The target is TusB, a sulfurtransferase from Gammaproteobacteria, and the sequence used here may be a single domain of it. Its site is a largely nonpolar helical face bearing Tyr72, Phe75, Val76, Cys79 and Thr80, bordered by the strand residues Thr5, Ile85 and Thr87 and by the acidic Glu32 and Asp53. The binder is a nanobody, numbered sequentially along its chain rather than by an antibody convention. All structures and binding effects are computed, not measured, and may be mistaken.

Target sequence: MILHTVNKPPSHAALSDCLAVMASDDLMLLIEDGVYCLHEVSGDSRVHVLTPDLEARGLWDRLPAELTAVDYAGFVGLCTRVNKIKTWA

Starting nanobody: EVQLVESGGGLVQPGGSLRLSCAASGYTYIIIGIGWYRQAPGKGREFVAAIDLEGNTWYADSVKGRFTISRDNSKNTVYLQMNSLRAEDTAVYYCAAITVYSAEFIYWGQGTQVTVSS

Computed backbone of the complex, before any changes:
């Protein structure tokens, strides 16, 4: 089980490259500018979004209901569930 | 960048105790949590325990009730108290710093050997 982090907006290949290789039991966390990908992945239960980065960009009210927002403690919690973290930048 | 130094590993009898320490230095303000992972010979690395900035703790099911993670009140030092040790706890224990706003989201220590053997 891998936690994938995406920190680039949807105009970058990072999200599509990540989705192409993610296993069904992998997790994704959108961080920094990657939070702009939120509507691209709104139906994917593997995807989480970092709350401080949503708030910093004024995107909190636009979070789709099916996506899970996590704070920093939630980020630590995700890391404890996986044996590898992969960065898509 | 962040540097991690583990200490406290060694040889111990079954049922015994050890206390591991992990001291973080460098750009420690980016750390949101510190934890322990372990790797036994021929196995993958597995989560053991973690603690965050607010004092929340996580434990693997295999160590709950036996291991306790804690943090120094003013330092980036984390302790793992390991009680009731079993042969299956034998592994290299790695400290891990979980960070934000860095090219690396986890920084690893070099590891400390824990051996539980009669």
């Amino acid at each position: 089980m891998i936690l994938h982090t995406v920190n680039k907006p949807p105009s970058h290949a990072a999200l599509s490259d990540c989705l192409a290789v993610m296993a069904s039991d992998d997790l994704m966390l959108l961080i920094e500018d990657g939070v702009y990908c939120l509507h691209e992945v709104s139906g994917d239960s593997r995807v989480h979004v970092l709350t401080p980065d949503l708030e910093a960009r004024g995107l909190w009210d636009r979070l789709p209901a099916e996506l899970t927002a996590v704070d920093y403690a939630g980020f630590v919690g995700l890391c404890t569930r996986v044996n590898k973290i992969k960065t898509w930048a | 960048e962040v540097q991690l130094v583990e200490s406290g590993g060694g040889l111990v009898q079954p049922g015994g105790s050890l206390r591991l320490s992990c001291a973080a230095s460098g750009y420690t303000y980016i750390i949101i949590g510190i934890g322990w992972y372990r790797q036994a010979p021929g196995k993958g690395r597995e989560f053991v325990a973690a603690i965050d900035l607010e004092g929340n703790t996580w434990y693997a099911d295999s160590v709950k009730g036996r291991f306790t993670i804690s943090r120094d009140n003013s330092k980036n030092t984390v302790y793992l108290q390991m009680n009731s040790l079993r042969a299956e706890d034998t592994a290299v224990y790695y400290c891990a710093a979980i960070t934000v706003y860095s090219a690396e989201f986890i920084y690893w220590g070099q590891g400390t050997q824990v051996t539980v053997s009669s």

In the starting model, the binder's Ile32 (CDR1), Trp58 (CDR2) and framework residues Tyr37 and Phe47 meet the helical face. CDR3 runs from that face to the strands, making contact through Ile98, Val100, Tyr101, Phe105 and Ile106. Each step mutates the running best, initially this design.

Swap in Gly33Val and the nanobody ends up a far weaker predicted binder. Gly33, in CDR1, only grazes the target's Val76, and the variant has no reliable docked arrangement. Glycine may be what lets the helix approach so closely, leaving no room for a branched side chain.

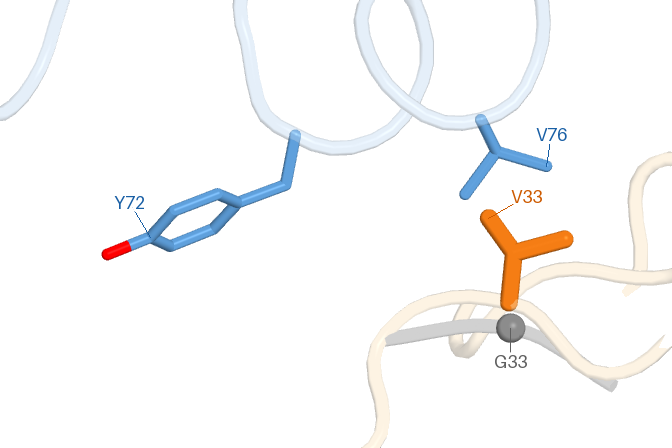
Gly33Val, laid onto the earlier design's pose near the target's Tyr72 and Val76, with the old side chain gray, the new one orange and target residues blue. In every panel, a dashed line is a polar contact in that particular model; the description keeps to bonds found in a majority of the models.

If we introduce Ala50Lys/Asp52Val, the prediction is much looser binding. Both CDR2 residues originally brush the target's Val76, with Ala50 also near Thr80 and Asp52 near Ala73. The variant cannot be placed with confidence. A long, charged lysine could be hard to accommodate against this face, but the two effects are not separable.

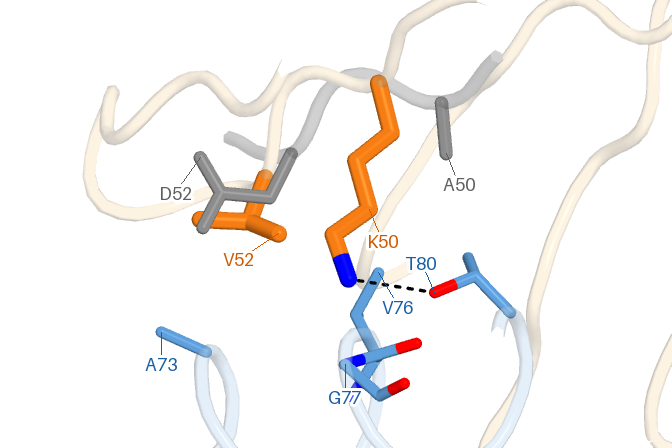
Ala50Lys/Asp52Val with the target's Ala73, Val76, Gly77 and Thr80.

The Ile32Asn/Ile98Val variant is expected to bind far more weakly than the running best. The binder's Ile32 rests on the target's Tyr72, Phe75 and Val76, and its Ile98 on Val76 and Cys79. One becomes polar and the other shorter, and no dependable complex emerges. Either mutation could erode the nonpolar cover over the helix.

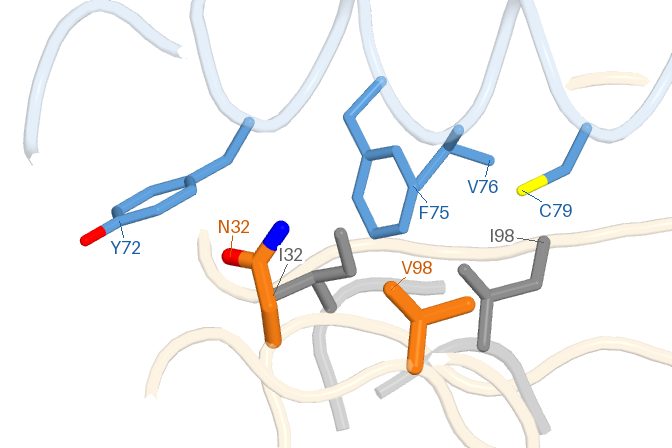
Ile32Asn/Ile98Val with the target's Tyr72, Phe75, Val76 and Cys79.

The binder with Gly33Tyr is predicted to underperform the running best by a wide margin. The glancing contact with the target's Val76 again gives way to an uncertain pose. Since valine and tyrosine both fare badly, the likely requirement is glycine's small size or its backbone freedom.

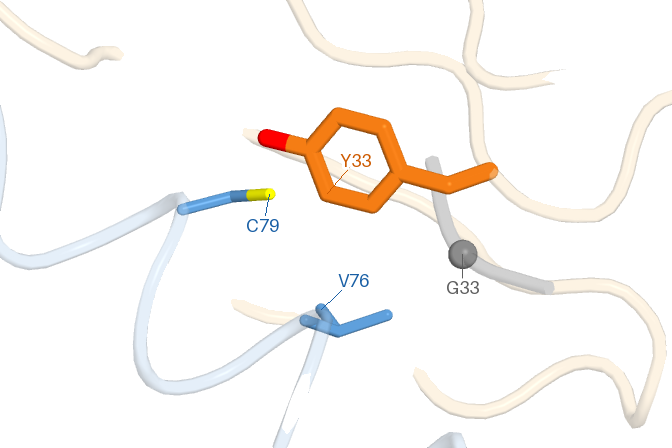
Gly33Tyr with the target's Val76 and Cys79.

Val100Tyr makes predicted binding essentially no different. The ring keeps valine's contacts with the target's Tyr72 and Phe75, reaches Ile31 and Leu50, and hydrogen-bonds to Asp53. The binder's Phe105 also picks up the target's Ile85, but its Tyr101 loses a hydrogen bond to Tyr72. Gains and losses may cancel, and the starting design remains the running best.

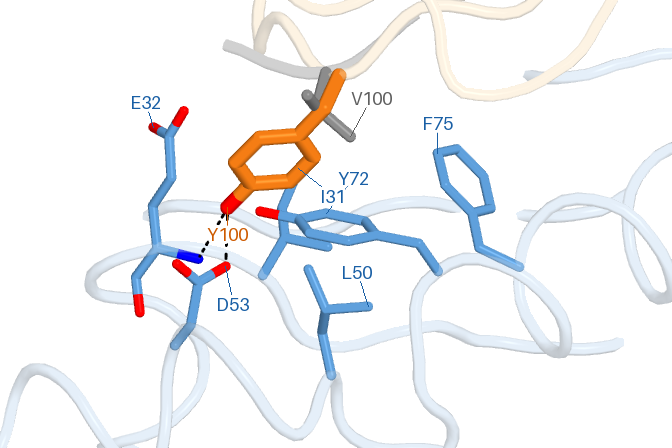
Val100Tyr with the target's Ile31, Leu50, Asp53, Tyr72 and Phe75.

Swap in Ile32Trp/Trp58His and the model gives a weaker binder. Bulk is added where Ile32 meets the target's Tyr72, Phe75 and Val76, while a smaller, more polar ring replaces the indole lying across Val76, Gly77 and Thr80. The pose is too uncertain to show whether crowding or lost coverage matters more.

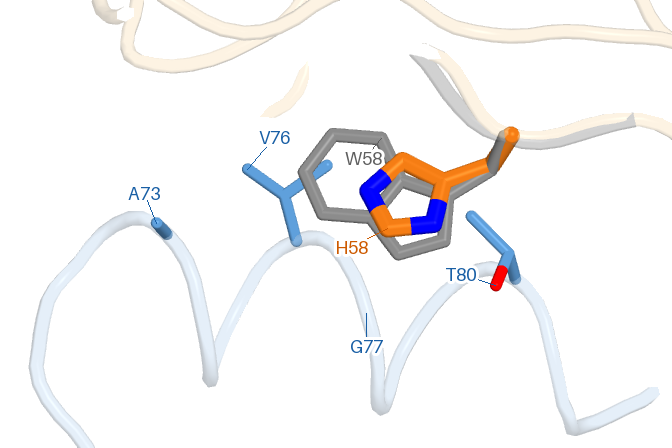
Trp58His, one mutation of the pair, with the target's Ala73, Val76, Gly77 and Thr80.

If we introduce Ile98Tyr, we can expect tighter binding. The tyrosine lies on the same target residues as the isoleucine, Val76 and Cys79, while the binder's Trp58 gains Ala73 and its Tyr101 gains Leu50 and Asp53. Hydrogen bonds from the binder's Tyr37 to the Cys79 backbone and from Tyr101 to Tyr72 are lost. The broad ring seems to settle the nanobody into packing that outweighs them. This variant becomes the running best.

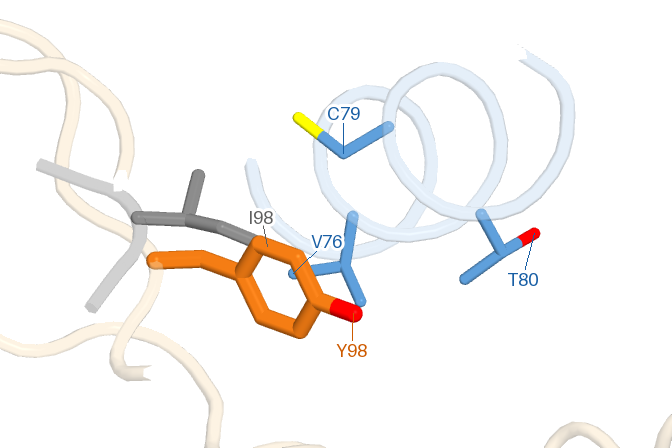
Ile98Tyr with the target's Val76, Cys79 and Thr80.

The Val100Thr variant is predicted to show weaker binding than the running best. Threonine has nearly valine's shape, with a hydroxyl in place of a methyl. It holds the target's Tyr72 but lets go of Phe75, and the neighbouring Tyr101 stops packing against the target's Leu50 and Tyr72. Position 100 appears to need enough nonpolar surface to span both aromatic rings, which valine and tyrosine each provide.

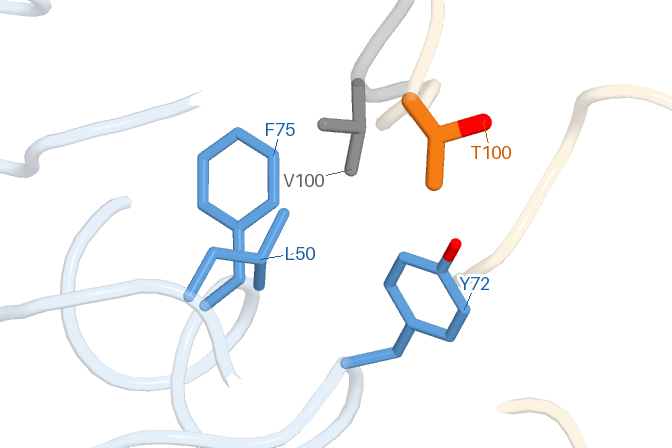
Val100Thr with the target's Leu50, Tyr72 and Phe75.

The binder with Asp52Ile/Tyr101Val is modelled to underperform the running best. Isoleucine turns a light touch on the target's Ala73 and Val76 into real packing. Valine, however, finds no lasting partner, whereas Tyr101 lies against the target's Glu32, Leu50, Asp53 and Tyr72 and hydrogen-bonds to Asp53. The loss in CDR3 plausibly dominates, though this pair alone cannot establish that.

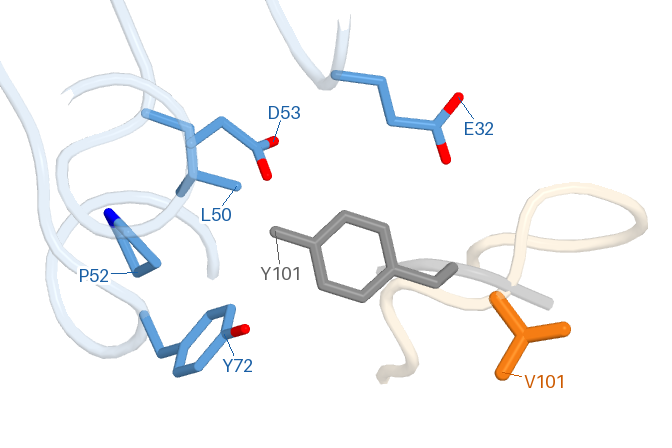
Tyr101Val, one mutation of the pair, with the target's Glu32, Leu50, Asp53 and Tyr72.

Phe105His makes predicted binding stronger. Histidine retains phenylalanine's packing on the target's Thr5, Phe75 and Ile85, gives up Ile31, and adds a hydrogen bond to Thr5. The backbone of the binder's Ala103 now bonds to the target's Thr87, although Tyr101 loses packing against Leu50, Asp53 and Tyr72. A ring with polar nitrogens probably suits a spot where threonine hydroxyls sit among nonpolar groups. The running best now carries Ile98Tyr/Phe105His.

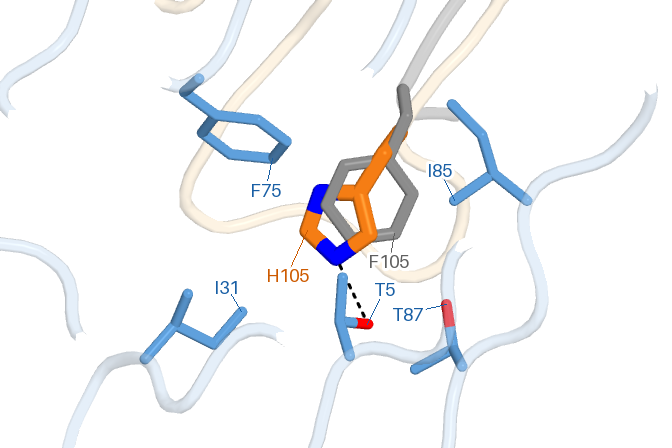
Phe105His with the target's Thr5, Ile31, Phe75, Ile85 and Thr87.

Swap in Ile106Trp and the nanobody ends up, by prediction, binding much like the running best. Isoleucine meets only the target's Ile85, while tryptophan spreads over Val82, Asn83 and Lys84 as well. This extra surface may be too peripheral to contribute much, and Ile106 stays.

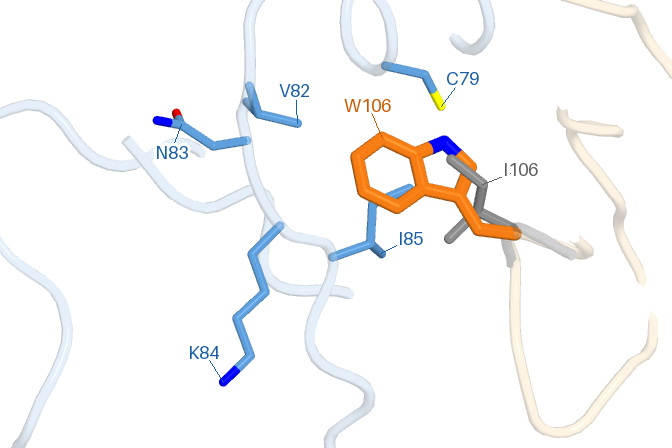
Ile106Trp with the target's Val82, Asn83, Lys84 and Ile85.

If we introduce Ile32Trp/His105Met, the computed result is far looser binding. Trp32 keeps the target's Tyr72 but loses Phe75 and Val76. Met105 preserves the packing on Thr5, Phe75 and Ile85 without the hydrogen bond to Thr5. New contacts from the binder's Asp52, Tyr98 and Tyr101 do not compensate. Both variants containing Trp32 fall behind, which suggests that it is too large, but each has a second mutation that could be responsible.

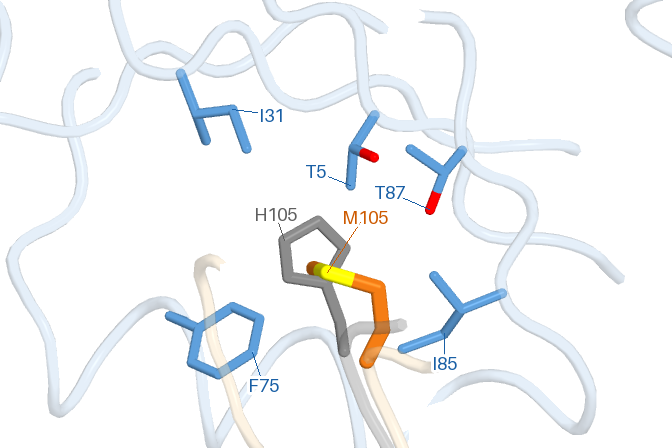
His105Met, one mutation of the pair, with the target's Thr5, Phe75 and Ile85.

The Tyr101Val variant is expected to bind more weakly than the running best. Packing on the target's Glu32 and the hydrogen bond to Asp53 both disappear, and a new bond from the binder's His105 to Thr87 does not make up the difference. Valine is probably too short and nonpolar for this acidic edge. Its cost when tried alone suggests that it also contributes to the decline with Asp52Ile/Tyr101Val.

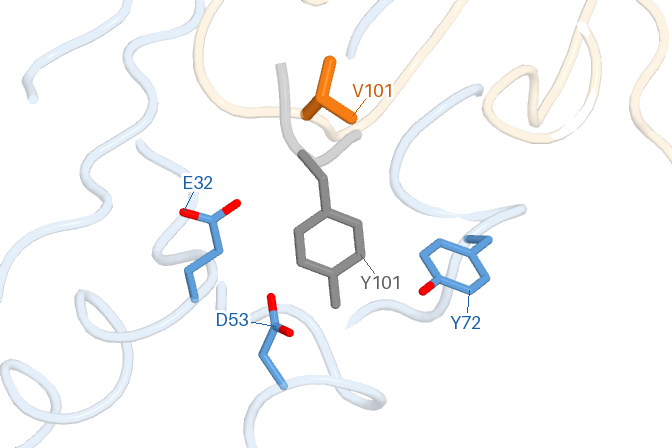
Tyr101Val with the target's Glu32, Asp53 and Tyr72.

The binder with Asp52Glu roughly matches the running best in predicted affinity. The added methylene lets this CDR2 residue lean on the target's Ala73 and Val76, which aspartate hardly reaches. The charge is unchanged and the extra contact brings no evident benefit, so Asp52 is retained.

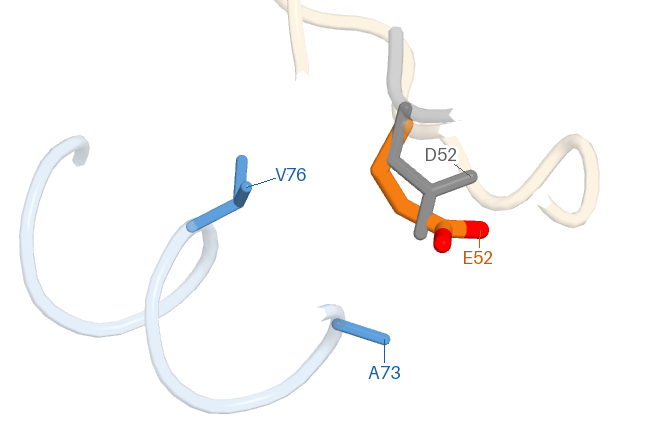
Asp52Glu with the target's Ala73 and Val76.

Thr99Pro/Tyr101Asn makes modelled binding much weaker. Proline, like threonine, only skims the target's Phe75, while asparagine scarcely reaches Glu32 and lacks the bond to Asp53. The binder's Val100 loses Phe75 and its His105 loses Thr5, although Tyr37 regains the Cys79 backbone. Such scattered changes would fit a proline distorting CDR3, but the shorter residue at 101 may share the blame.

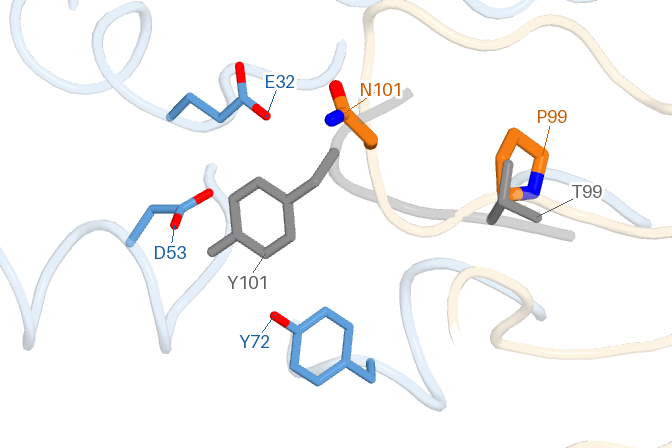
Thr99Pro/Tyr101Asn with the target's Glu32, Asp53 and Tyr72.

Swap in Tyr101Lys and the nanobody is expected to bind about as well as the running best. Lysine makes only faint contact with the target's Glu32 and no hydrogen bond to Asp53, so the contacts do not explain why it fares better than valine. Attraction between its positive charge and the acidic edge is one possibility. Tyr101 is kept.

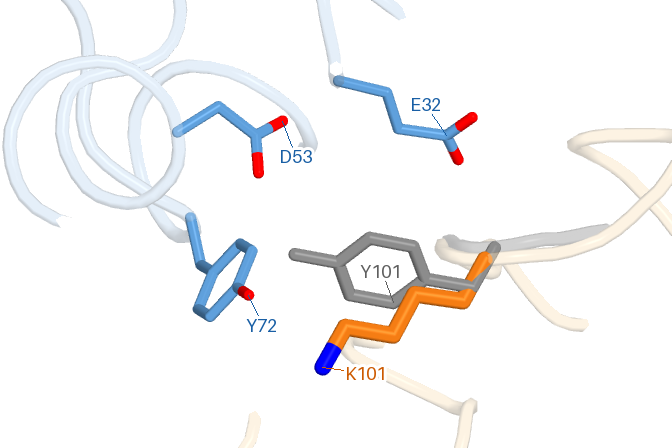
Tyr101Lys with the target's Glu32, Asp53 and Tyr72.

If we introduce Ile32Val/Thr99Val, what the model shows is tighter binding. Val32 stays on the target's Tyr72 and Phe75 but releases Val76, and Val99 remains at the fringe of Phe75. The gain in contact is at the binder's Tyr101, which again packs against the target's Leu50, Asp53 and Tyr72. The pair may allow the loops to seat more closely, though neither mutation can be credited alone. Both are carried forward.

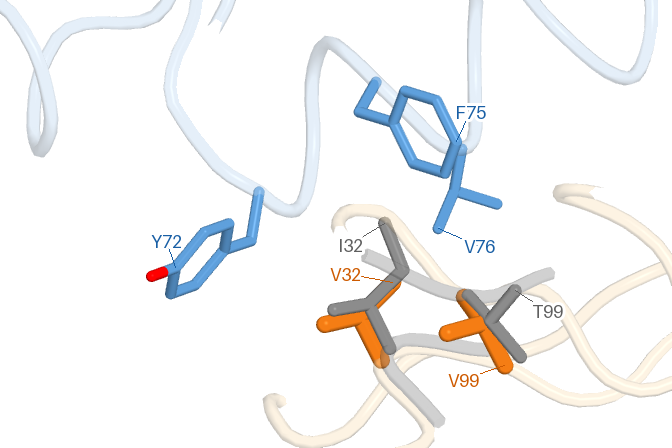
Ile32Val/Thr99Val with the target's Tyr72, Phe75 and Val76.

The best design overall is therefore Ile32Val/Ile98Tyr/Thr99Val/Phe105His. It has a confidently modelled interface and is predicted to bind far better than the starting nanobody.

Final sequence: EVQLVESGGGLVQPGGSLRLSCAASGYTYIIVGIGWYRQAPGKGREFVAAIDLEGNTWYADSVKGRFTISRDNSKNTVYLQMNSLRAEDTAVYYCAAYVVYSAEHIYWGQGTQVTVSS

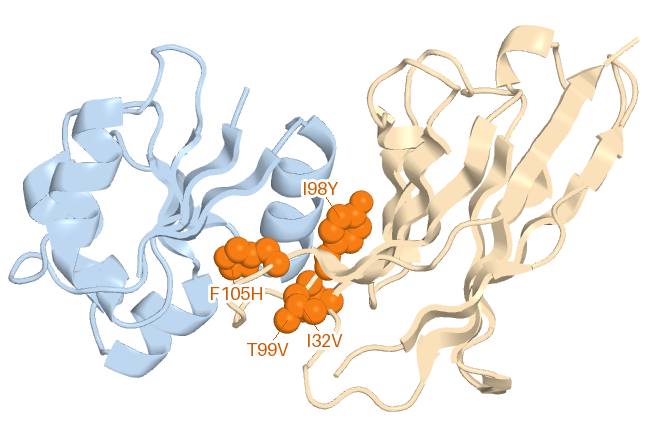
The whole final complex, with the target pale blue, the binder pale orange and the side chains that differ from the start as orange spheres.

The predictions favor a binder that covers the helical face of TusB with nonpolar and aromatic side chains. The binder's Val32 and Val100 lie on the target's Tyr72 and Phe75, Tyr98 lies on Val76 and Cys79, Trp58 stretches from Ala73 to Thr80, and Phe47 adds to the cover on Thr80. Position 98 does better with tyrosine than with isoleucine, and position 100 accepts valine or tyrosine. A compact aliphatic residue appears to suit position 32, with the gain from valine seen only alongside Val99.

At the borders, the predictions favor side chains with polar groups. Histidine at 105 packs while bonding to the target's Thr5, and the Ala103 backbone engages Thr87. The acidic edge takes a long residue at 101, either tyrosine, which in the final model bonds to the target's Asp53 and Tyr72, or lysine. Isoleucine suffices at 106, against the target's Ile85.

The clearest things to avoid are valine or tyrosine in place of Gly33, threonine at 100 and valine at 101. Tryptophan or asparagine at 32, lysine at 50, histidine at 58 and proline at 99 are also suspect, though they appear only in pairs. Enlarging residues 52, 100 or 106 adds contact without improving predicted binding, so this target seems to reward fit and matched chemistry more than contact area.